# Working Around F75: Mutations in a Helical Minibinder

F75 was the most distinctive residue of the target site: a phenylalanine on a helix, directly beside a second one, F76. Around this aromatic pair lay acidic residues (E68, E70, E72, E80), a nonpolar stretch (I79, L82, I94, L97, L98, L104, V105) and a basic edge (K8, K87, R107, K109). The target was a Cro/C1-type helix-turn-helix domain-containing protein, from a family best known for binding DNA.

Target sequence: MFAQNIKKLRKQYGYTQTQMAEKLGVAKTTYASYEQDRRTPDTNIQNKIADLFETSLDALHGREKLNEVEVESLFFNHIEGLNELPKEEQDRIIQNLLEQGAFLVERSKRNNI

The binder was a 73-residue minibinder of three helices. Helix 1 met F75 through R6, K7 and V10, helix 2 ran along the nonpolar stretch, and helix 3 reached L98, G101 and V105.

Starting binder sequence: SPSEERKRRVREFAKEFWRLLQEAGASPEDARELTRLAIVIFAILDKRGEEPSEELENFIRQIVEMFKEAANQ

Predicted structure:
């Protein structure tokens, strides 16, 4: 999970393994072993990776859960009023969001090559 | 209340979608962004009393499968 997640994030940020190694203060071969799940970085390096990608250790280890307060805030502040729009406008919003989602998937897919 | 019940359905959808994306290997950032989009779509359809369209379900399934394939490489 961790090795897989840092590889995906590195590709999303457009960094090479060499650039990651340089940013973390480790040899390239050491960084490559992290992505191959052959070596586990110590806590200090894990924290640097989390900071670099603006995420948490829990997220890197696949333990992050969606915050219920965040969901309720999104619902109250952004969603509840949308149903007051004409149905045609609601349908247009849905279509635009589906297109945005497809774009995000394609972009993420490119970063994983 | 009806509003509270709707919030529960949206919350449960969001948690399940988030979980599926994380299990499929999506980055935390991708999972967050995609979940936000899916929440809005689901909430609009749920309020109108419409079942999620086949297109939305296929889109969600396609996203999950794409991330699963990326994780297996």
């Amino acid at each position: 999970m961790f090795a897989q997640n840092i590889k995906k994030l590195r590709k999303q940020y457009g960094y090479t393994q060499t650039q990651m190694a340089e940013k973390l203060g480790v040899a390239k071969t050491t960084y490559a072993s992290y992505e191959q799940d052959r070596r586990t970085p110590d806590t200090n390096i894990q924290n640097k990776i989390a900071d670099l990608f603006e995420t948490s250790l829990d997220a890197l280890h696949g333990r992050e859960k969606l915050n219920e307060v965040e969901v309720e805030s999104l619902f109250f502040n952004h969603i509840e009023g949308l149903n007051e729009l004409p149905k045609e406008e609601q349908d247009r919003i849905i279509q635009n969001l589906l297109e945005q989602g497809a774009f995000l998937v394609e972009r993420s897919k490119r970063n994983n090559i | 209340s009806p509003s509270e019940e709707r919030k529960r359905r949206v919350r449960e959808f969001a948690k399940e979608f988030w979980r599926l994306l994380q299990e499929a290997g999506a980055s935390p950032e991708d999972a967050r962004e995609l979940t936000r989009l899916a929440i809005v779509i689901f909430a609009i359809l749920d309020k109108r009393g419409e079942e999620p369209s086949e297109e939305l379900e296929n889109f969600i399934r396609q996203i999950v499968e794409m991330f699963k394939e990326a994780a297996n490489q």

Every structure and every verdict on binding here was computed, not measured at the bench. Each mutant below was compared with the parent sequence, meaning the best design up to that point. Each section names its mutations first, so a reader can pause there and guess.

## 1. R32N + I39V + I44Y

This mutant, with all three mutations in helix 2, was predicted to be damaging, and the parent sequence was kept. In the parent, R32 formed a salt bridge with target E64, I39 lightly touched I79, and I44 sat against L82, Q90 and I94 while its backbone hydrogen-bonded to N83. The mutant's pose could not be modelled reliably, so its new contacts are unknown. Tyrosine, larger and more polar than isoleucine, may have suited position 44 poorly, though the other two mutations could also have contributed.

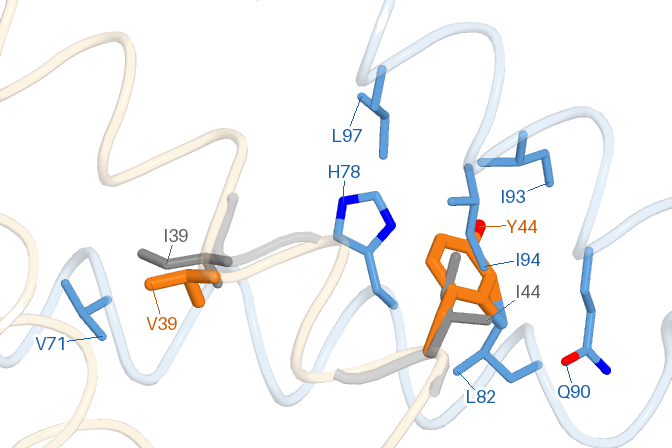
Close-up of I44Y and I39V, with old side chains in gray, new ones in orange, and target residues V71, H78, L82, Q90, I93, I94 and L97 in blue. Here and below, any dashes link polar atoms that lie close in one sampled model; the discussion ignores those that don't recur across predictions.

## 2. R48M + A71L

Pairing a helix 2 mutation with one in helix 3, this mutant was expected to reduce affinity, so the parent sequence stayed. R48 had made a salt bridge with target D91 and rested on K87, despite the like charge there. A71 only grazed Q4. No trustworthy pose emerged for the mutant. Methionine carries no charge to pair with D91, which is a likely but unproven reason for the loss.

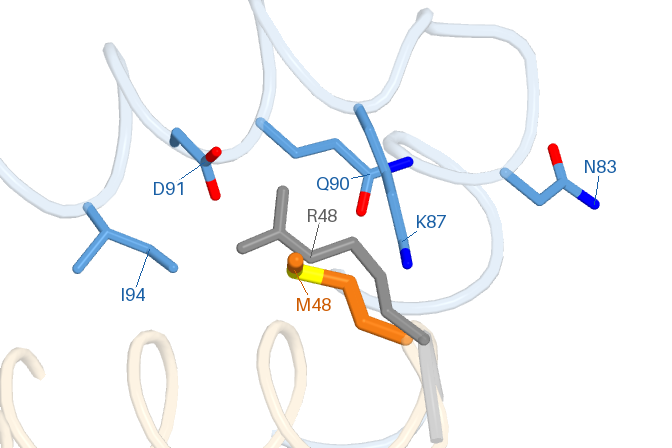
Close-up of R48M, old side chain gray and new one orange, with target residues N83, K87, Q90, D91 and I94 in blue.

## 3. I41R + I44Q + F59N

The prediction for this mutant was again damaging, and the parent sequence did not change. I41 and I44 in helix 2 had covered I94 between them, with I41 also meeting L97 and L98, and I44 meeting L82 and Q90. F59 in helix 3 had rested on L98 and G101. The mutant's placement was too uncertain to read contacts from. All three mutations put a charged or polar side chain where a nonpolar one had faced a largely nonpolar surface, and that probably cost binding.

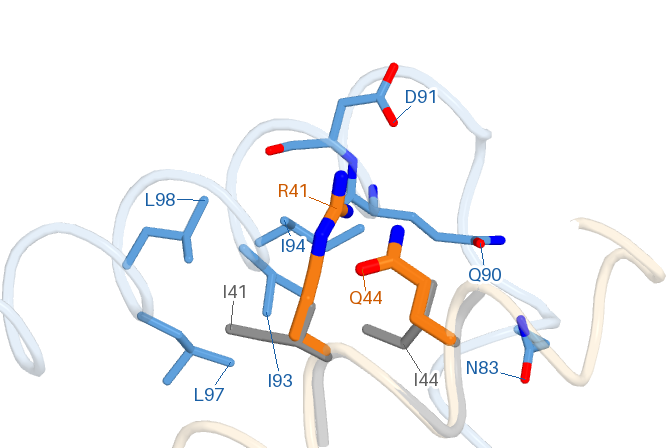
Close-up of I44Q and I41R, with the mutant laid onto the earlier design's pose and target residues N83, Q90, D91, I93, I94, L97 and L98 drawn.

## 4. R11Q + S27P + R36K

This mutant was predicted to be advantageous and became the new parent sequence. In helix 1, R11 had contacted E68 and formed a salt bridge with E72, whereas Q11 only brushed V71. In the loop before helix 2, S27 had contacted K8, while P27 lightly touched S108 and N112. K36, in helix 2, kept the salt bridge of R36 with E70 and added packing against it. Elsewhere, D30 gained contact with S108, K7 lost F76 and P28 lost A59. These mixed changes do not explain the gain, and none of the three mutations can be credited alone.

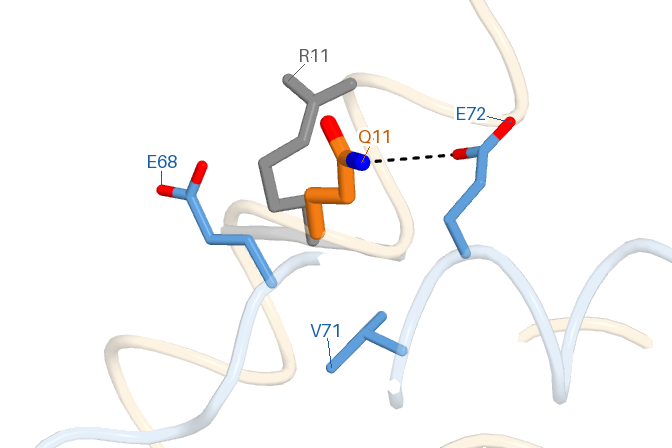
Close-up of R11Q, with target residues E68, V71 and E72 drawn.

## 5. R6G + V10A + I63L

With two mutations in helix 1 and one in helix 3, this mutant was expected to reduce affinity; the parent sequence was retained. R6 had rested on F75 and hydrogen-bonded to N83, and I63 had met V105. V10 had no steady contact with the target in this parent. The mutant yielded no dependable pose. Glycine has no side chain with which to replace the contacts of R6, a plausible source of at least part of the loss.

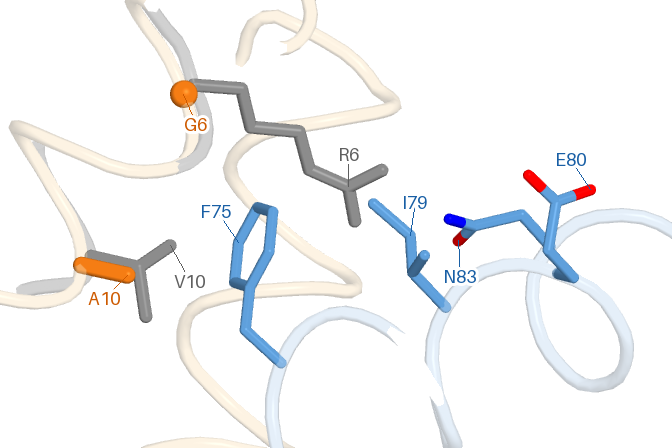
Close-up of R6G and V10A, with target residues F75, I79, E80 and N83 drawn.

## 6. K7L + D30E

Here the change was expected to enhance affinity, and the mutant became the parent sequence. K7 in helix 1 had formed a salt bridge with E72; L7 instead packed against E72, F75 and F76. At the start of helix 2, D30 had bonded to R107 and S108, but E30 kept only its packing on S108. Elsewhere, S3 gained a hydrogen bond to E80, R48 gained one to Q90, and V40 met I79. Nonpolar leucine probably suited the two phenylalanines better than charged lysine did, although D30E came with it.

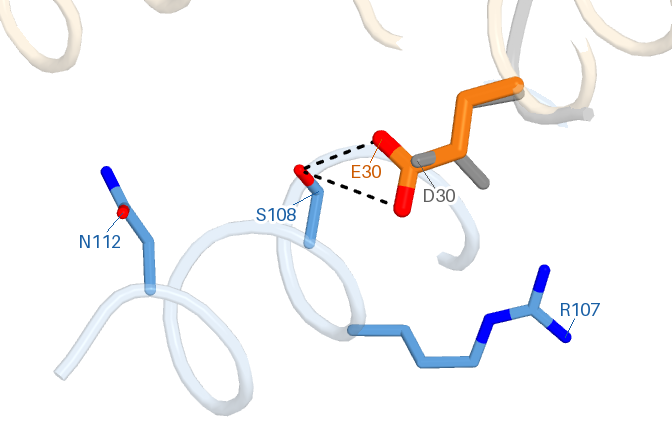
Close-up of D30E, with target residues R107, S108 and N112 drawn.

## 7. L7F + A14I + R48T

This mutant was predicted to be severely damaging, leaving the parent sequence in place. L7 and A14 lay in helix 1, the first against E72, F75 and F76, the second barely reaching L66. R48 in helix 2 paired with D91, hydrogen-bonded to Q90 and rested on K87. The model could not settle the mutant into a pose. Threonine is shorter than arginine and uncharged, so the pairing with D91 was probably lost, but the share owed to each mutation is unknown.

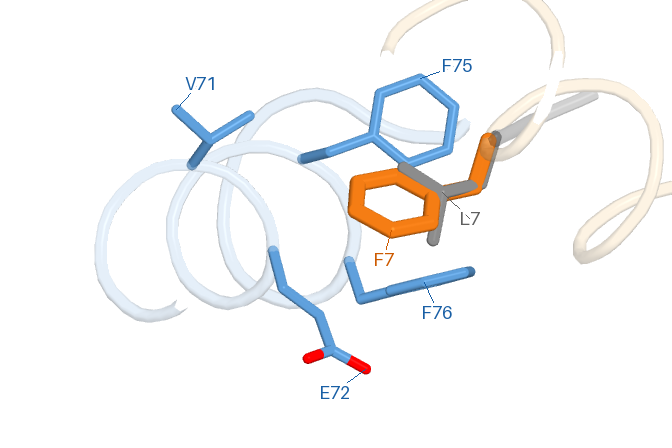
Close-up of L7F, with target residues V71, E72, F75 and F76 drawn.

## 8. A14F + K36R + R48D

A large loss was predicted for this mutant, and the parent sequence carried on. A14 had made slight contact with L66. K36 had packed on E70 and L74 while holding a salt bridge with E70, and R48 had kept its contacts with K87, Q90 and D91. Again, no mutant pose could be trusted. Aspartate at position 48 would place a negative charge near target D91, where a positive one had been, and repulsion is a reasonable inference.

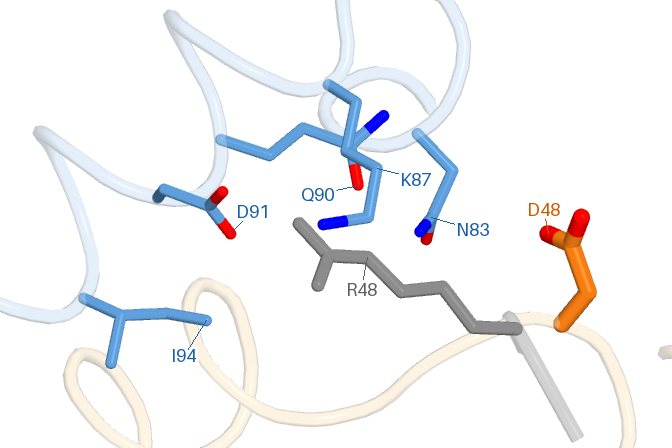
Close-up of R48D, with the mutant laid onto the earlier design's pose and target residues N83, K87, Q90, D91 and I94 drawn.

## 9. W18M + I44Y + K47T

This mutant was expected to reduce affinity strongly, so the parent sequence was unchanged. W18, in helix 1, had covered E64, K65 and L66. In helix 2, I44 had kept its place against L82, Q90 and I94, and K47 had rested on N83. Their replacements had no reliable modelled position. Methionine lacks tryptophan's broad aromatic surface, which may have mattered, but I44Y had also accompanied an earlier loss.

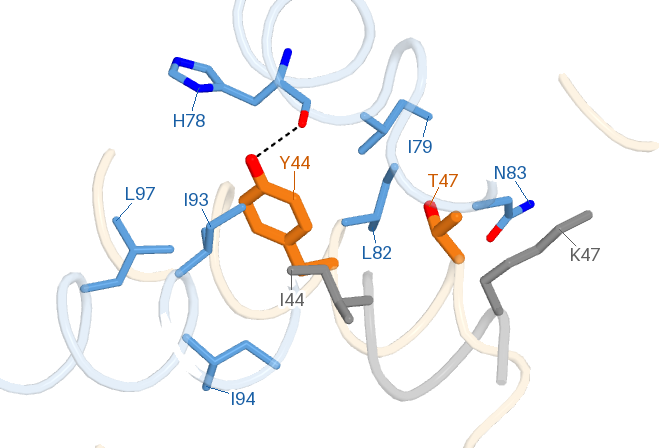
Close-up of I44Y and K47T, with target residues H78, I79, L82, N83, I93, I94 and L97 drawn.

## 10. L7K + E30D + K36R

Returning three positions to their starting residues was predicted to be damaging, and the parent sequence was kept. K7 only grazed F75, where L7 had packed against E72, F75 and F76. D30 regained a hydrogen bond to S108, and R36 kept its salt bridge with E70 and its contact with L74. A43 also gained I79, while S3 lost its bond to E80. The weaker cover of the phenylalanines by a charged lysine is the likeliest reason.

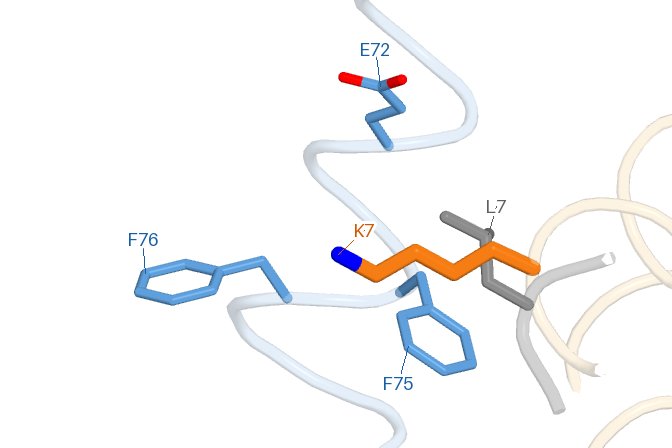
Close-up of L7K, with target residues E72, F75 and F76 drawn.

## 11. Q11R + L34F + L37I

This mutant was predicted to be advantageous and replaced the parent sequence. R11, the starting residue restored in helix 1, formed a salt bridge with E68, where Q11 had made only light contacts. In helix 2, F34 kept the contact of L34 with L104 and added V105, while I37 kept Q100 and added L97. P28 also gained E64, and M66 gained S108. The larger phenylalanine probably helped by covering more nonpolar surface, though the three mutations were not separated.

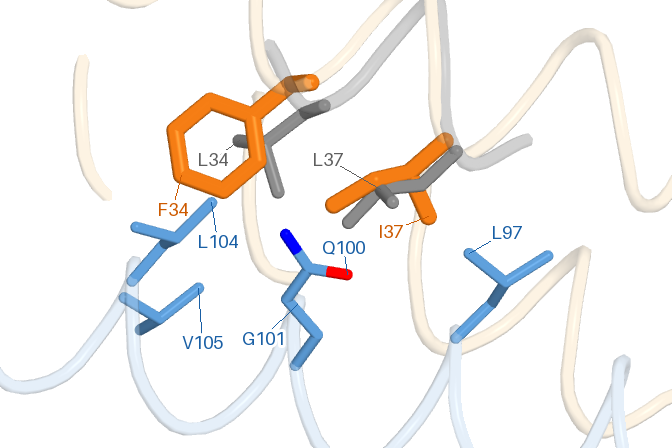
Close-up of L37I and L34F, with target residues L97, Q100, G101, L104 and V105 drawn.

## 12. F59N + M66L

Both mutations lay in helix 3, and together they were predicted to be highly damaging; the parent sequence remained. N59 still met L98 but lost G101. L66 kept V105 and K109 but lost S108. E33 gained L104 and F34 gained G101, while R32 lost its salt bridge with E70. Asparagine is smaller and more polar than phenylalanine, so it probably made a poorer partner for L98.

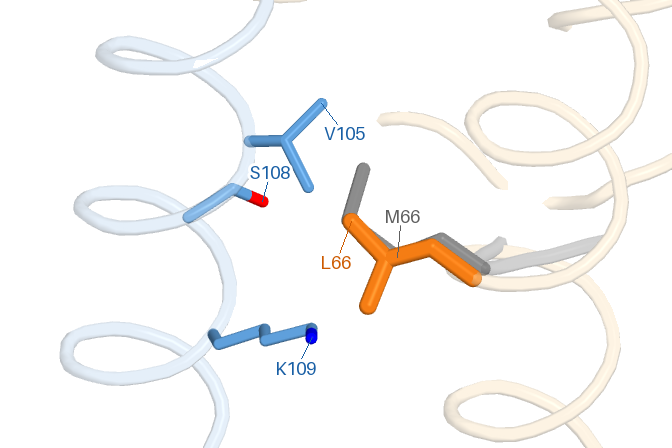
Close-up of M66L, with target residues V105, S108 and K109 drawn.

## 13. L7F + F67Y

This mutant was expected to reduce affinity by a wide margin, and the parent sequence was retained. The modelled binder shifted on the target, and F7 held none of the steady contacts L7 had made with E72, F75 and F76. Y67 in helix 3 gained a hydrogen bond to S108, and W18 gained E70. However, S3 lost E80, R6 lost F75 and K15 lost its salt bridge with E68. The loss of helix 1 contacts fits the verdict, but they do not show why the pose moved.

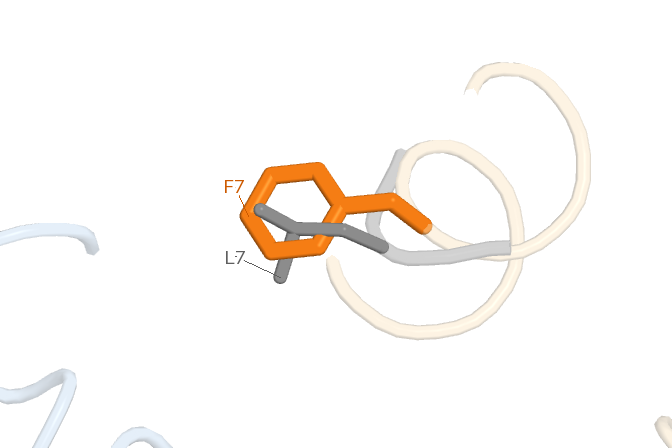
Close-up of L7F, with the old binder laid onto the new pose and no target residue close enough to be drawn.

## 14. S3K + A43G + K47A

This mutant was predicted to be tolerated, with affinity about level, so the parent sequence was not replaced. K3 in helix 1 gave up a hydrogen bond to E80 but packed against F75, F76 and E80. In helix 2, G43 kept the faint contacts of A43 with I79 and N83, and A47 still rested on N83. R6 exchanged its bond to N83 for a salt bridge with E80. A14 gained V71, V40 gained L74, and I44 lost its backbone hydrogen bond to N83. Gains and losses may simply have balanced.

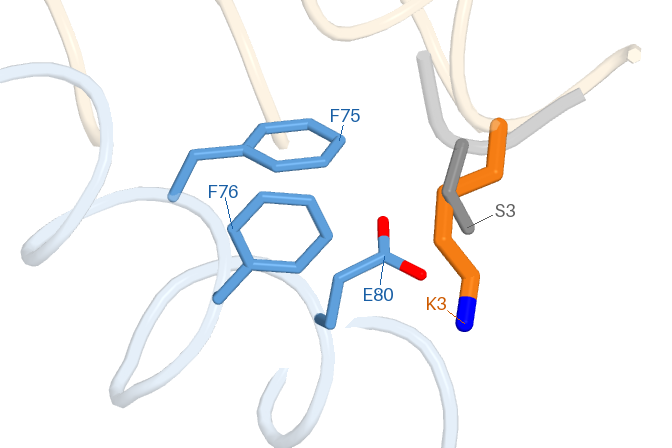
Close-up of S3K, with target residues F75, F76 and E80 drawn.

## 15. L7Y + K15R + A43G

The mutant was expected to enhance affinity and became the parent sequence. Y7 kept E72, F75 and F76 and added V71. R15, also in helix 1, preserved the salt bridge with E68 but not the packing, and G43 touched I79 and N83 as faintly as A43 had. A14 gained V71, while G25 lost a backbone hydrogen bond to K8. The wider reach of tyrosine is a plausible reason. Aromaticity alone is not enough, since mutants carrying phenylalanine here had fared badly.

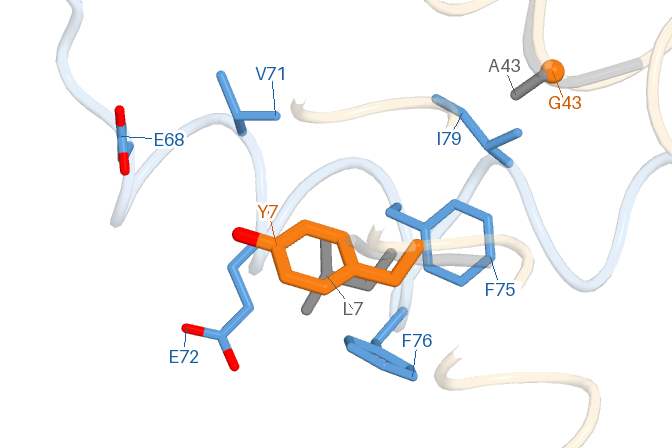
Close-up of L7Y and A43G, with target residues E68, V71, E72, F75, F76 and I79 drawn.

## 16. R15M + I39A + M66R

This mutant was predicted to be severely damaging, and the parent sequence held. M15 packed on L66 and E68 but lost the salt bridge with E68. In helix 2, A39 only skimmed L74 and I79, where I39 had packed on both and on V71. R66 in helix 3 kept V105 and K109 and hydrogen-bonded to S108. New contacts also appeared from R6 to E80, R32 to E64 and F34 to G101. Alanine's small size probably left nonpolar surface uncovered, one likely part of the loss.

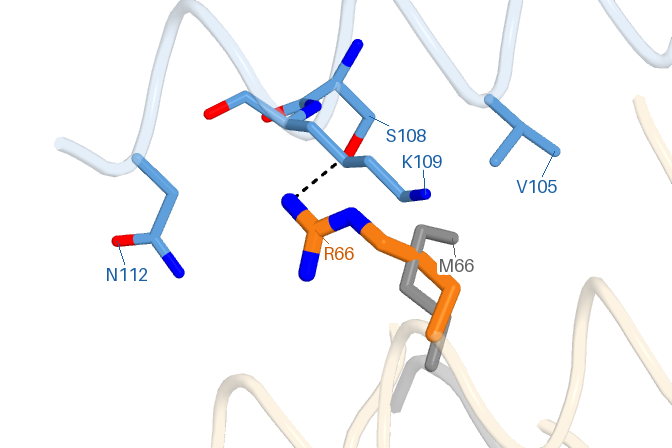
Close-up of M66R, with target residues V105, S108, K109 and N112 drawn.

## 17. P28D + I37Y + L45A

A steep drop was predicted for this mutant, and the parent sequence stayed. All three mutations were in helix 2. D28 brought a negative charge close to E64, where P28 had packed. Y37 kept L97 and Q100, added G101 and L104, and hydrogen-bonded to Q100. A45 lost the contact of L45 with I94. K47 gained a salt bridge with E80, but R6 lost N83, and both I39 and V40 lost I79. Repulsion between D28 and E64 may have contributed; the added contacts of Y37 evidently did not rescue the mutant.

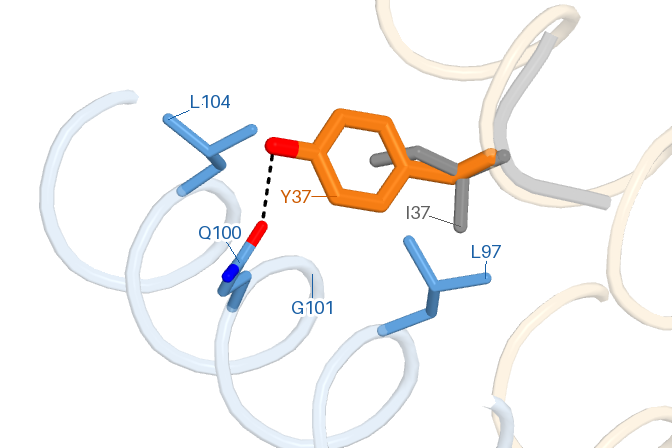
Close-up of I37Y, with target residues L97, Q100, G101 and L104 drawn.

## 18. A24W + M66H

This mutant was predicted to be tolerated, neither clearly better nor worse, and the parent sequence was kept. Near the end of helix 1, W24 barely reached K8, where A24 had made no steady contact. H66 in helix 3 lost V105 but kept S108 and K109 and hydrogen-bonded to S108 and N112. R6 traded its bond to N83 for a salt bridge with E80, V40 gained L74, and I39 lost I79. The new polar contacts of histidine may have offset the lost nonpolar one.

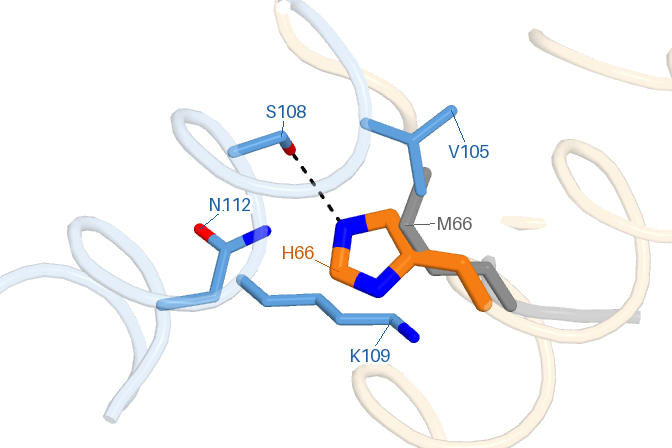
Close-up of M66H, with target residues V105, S108, K109 and N112 drawn.

## The Best Design

The best design was the L7Y + K15R + A43G mutant, predicted to bind far more strongly than the starting binder. Relative to that start it carried K7Y, K15R, S27P, D30E, L34F, R36K, L37I and A43G; position 11 had returned to arginine.

Final binder sequence: SPSEERYRRVREFAREFWRLLQEAGAPPEEAREFTKIAIVIFGILDKRGEEPSEELENFIRQIVEMFKEAANQ

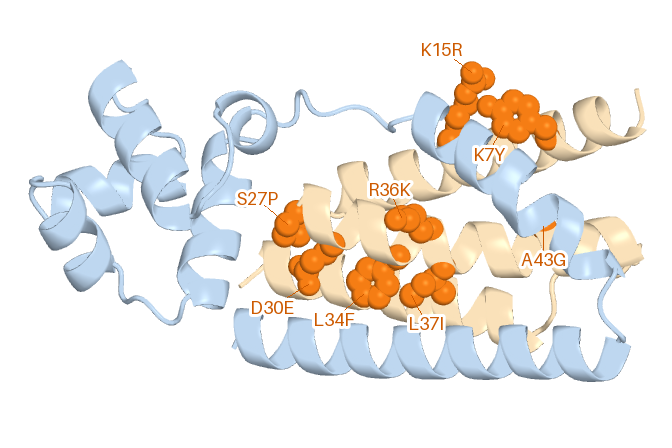
The whole final complex, with the target in pale blue, the binder in pale orange, and side chains that differ from the start as orange spheres.

## What This Target Wanted from a Binder

The predictions favored nonpolar cover along helix 2. I39, I41, I44 and L45 faced a surface that included I79, L82, I94, L97 and L98, and every mutant that altered one of them was predicted to lose affinity. F34 and I37 arrived together in an improved design, whereas I37Y appeared in a poor one. In helix 3, F59 was worth keeping, since both mutants with asparagine there did badly.

Beside F75 and F76, the predictions favored leucine over lysine at position 7, and tyrosine came with a further gain. Phenylalanine accompanied two large losses, for reasons the contacts left open.

Charge had to match its surroundings. Basic residues at positions 15, 32 and 36 suited E68 and E70, and R48 suited D91. Mutants that lost the charge at 15, 32 or 48 all fared worse. An acidic residue was best avoided near E64 or D91. Position 11 was less clear, because glutamine and arginine each arrived with a gain.

Some positions looked more forgiving. S3K, A24W, A43G, K47A and M66H all appeared in mutants predicted to hold level, though leucine or arginine at position 66 came with large losses. Larger side chains at A14 also appeared only in poor mutants. Because mutations always came in groups, these preferences remain inferences, and single mutations would be the way to test them.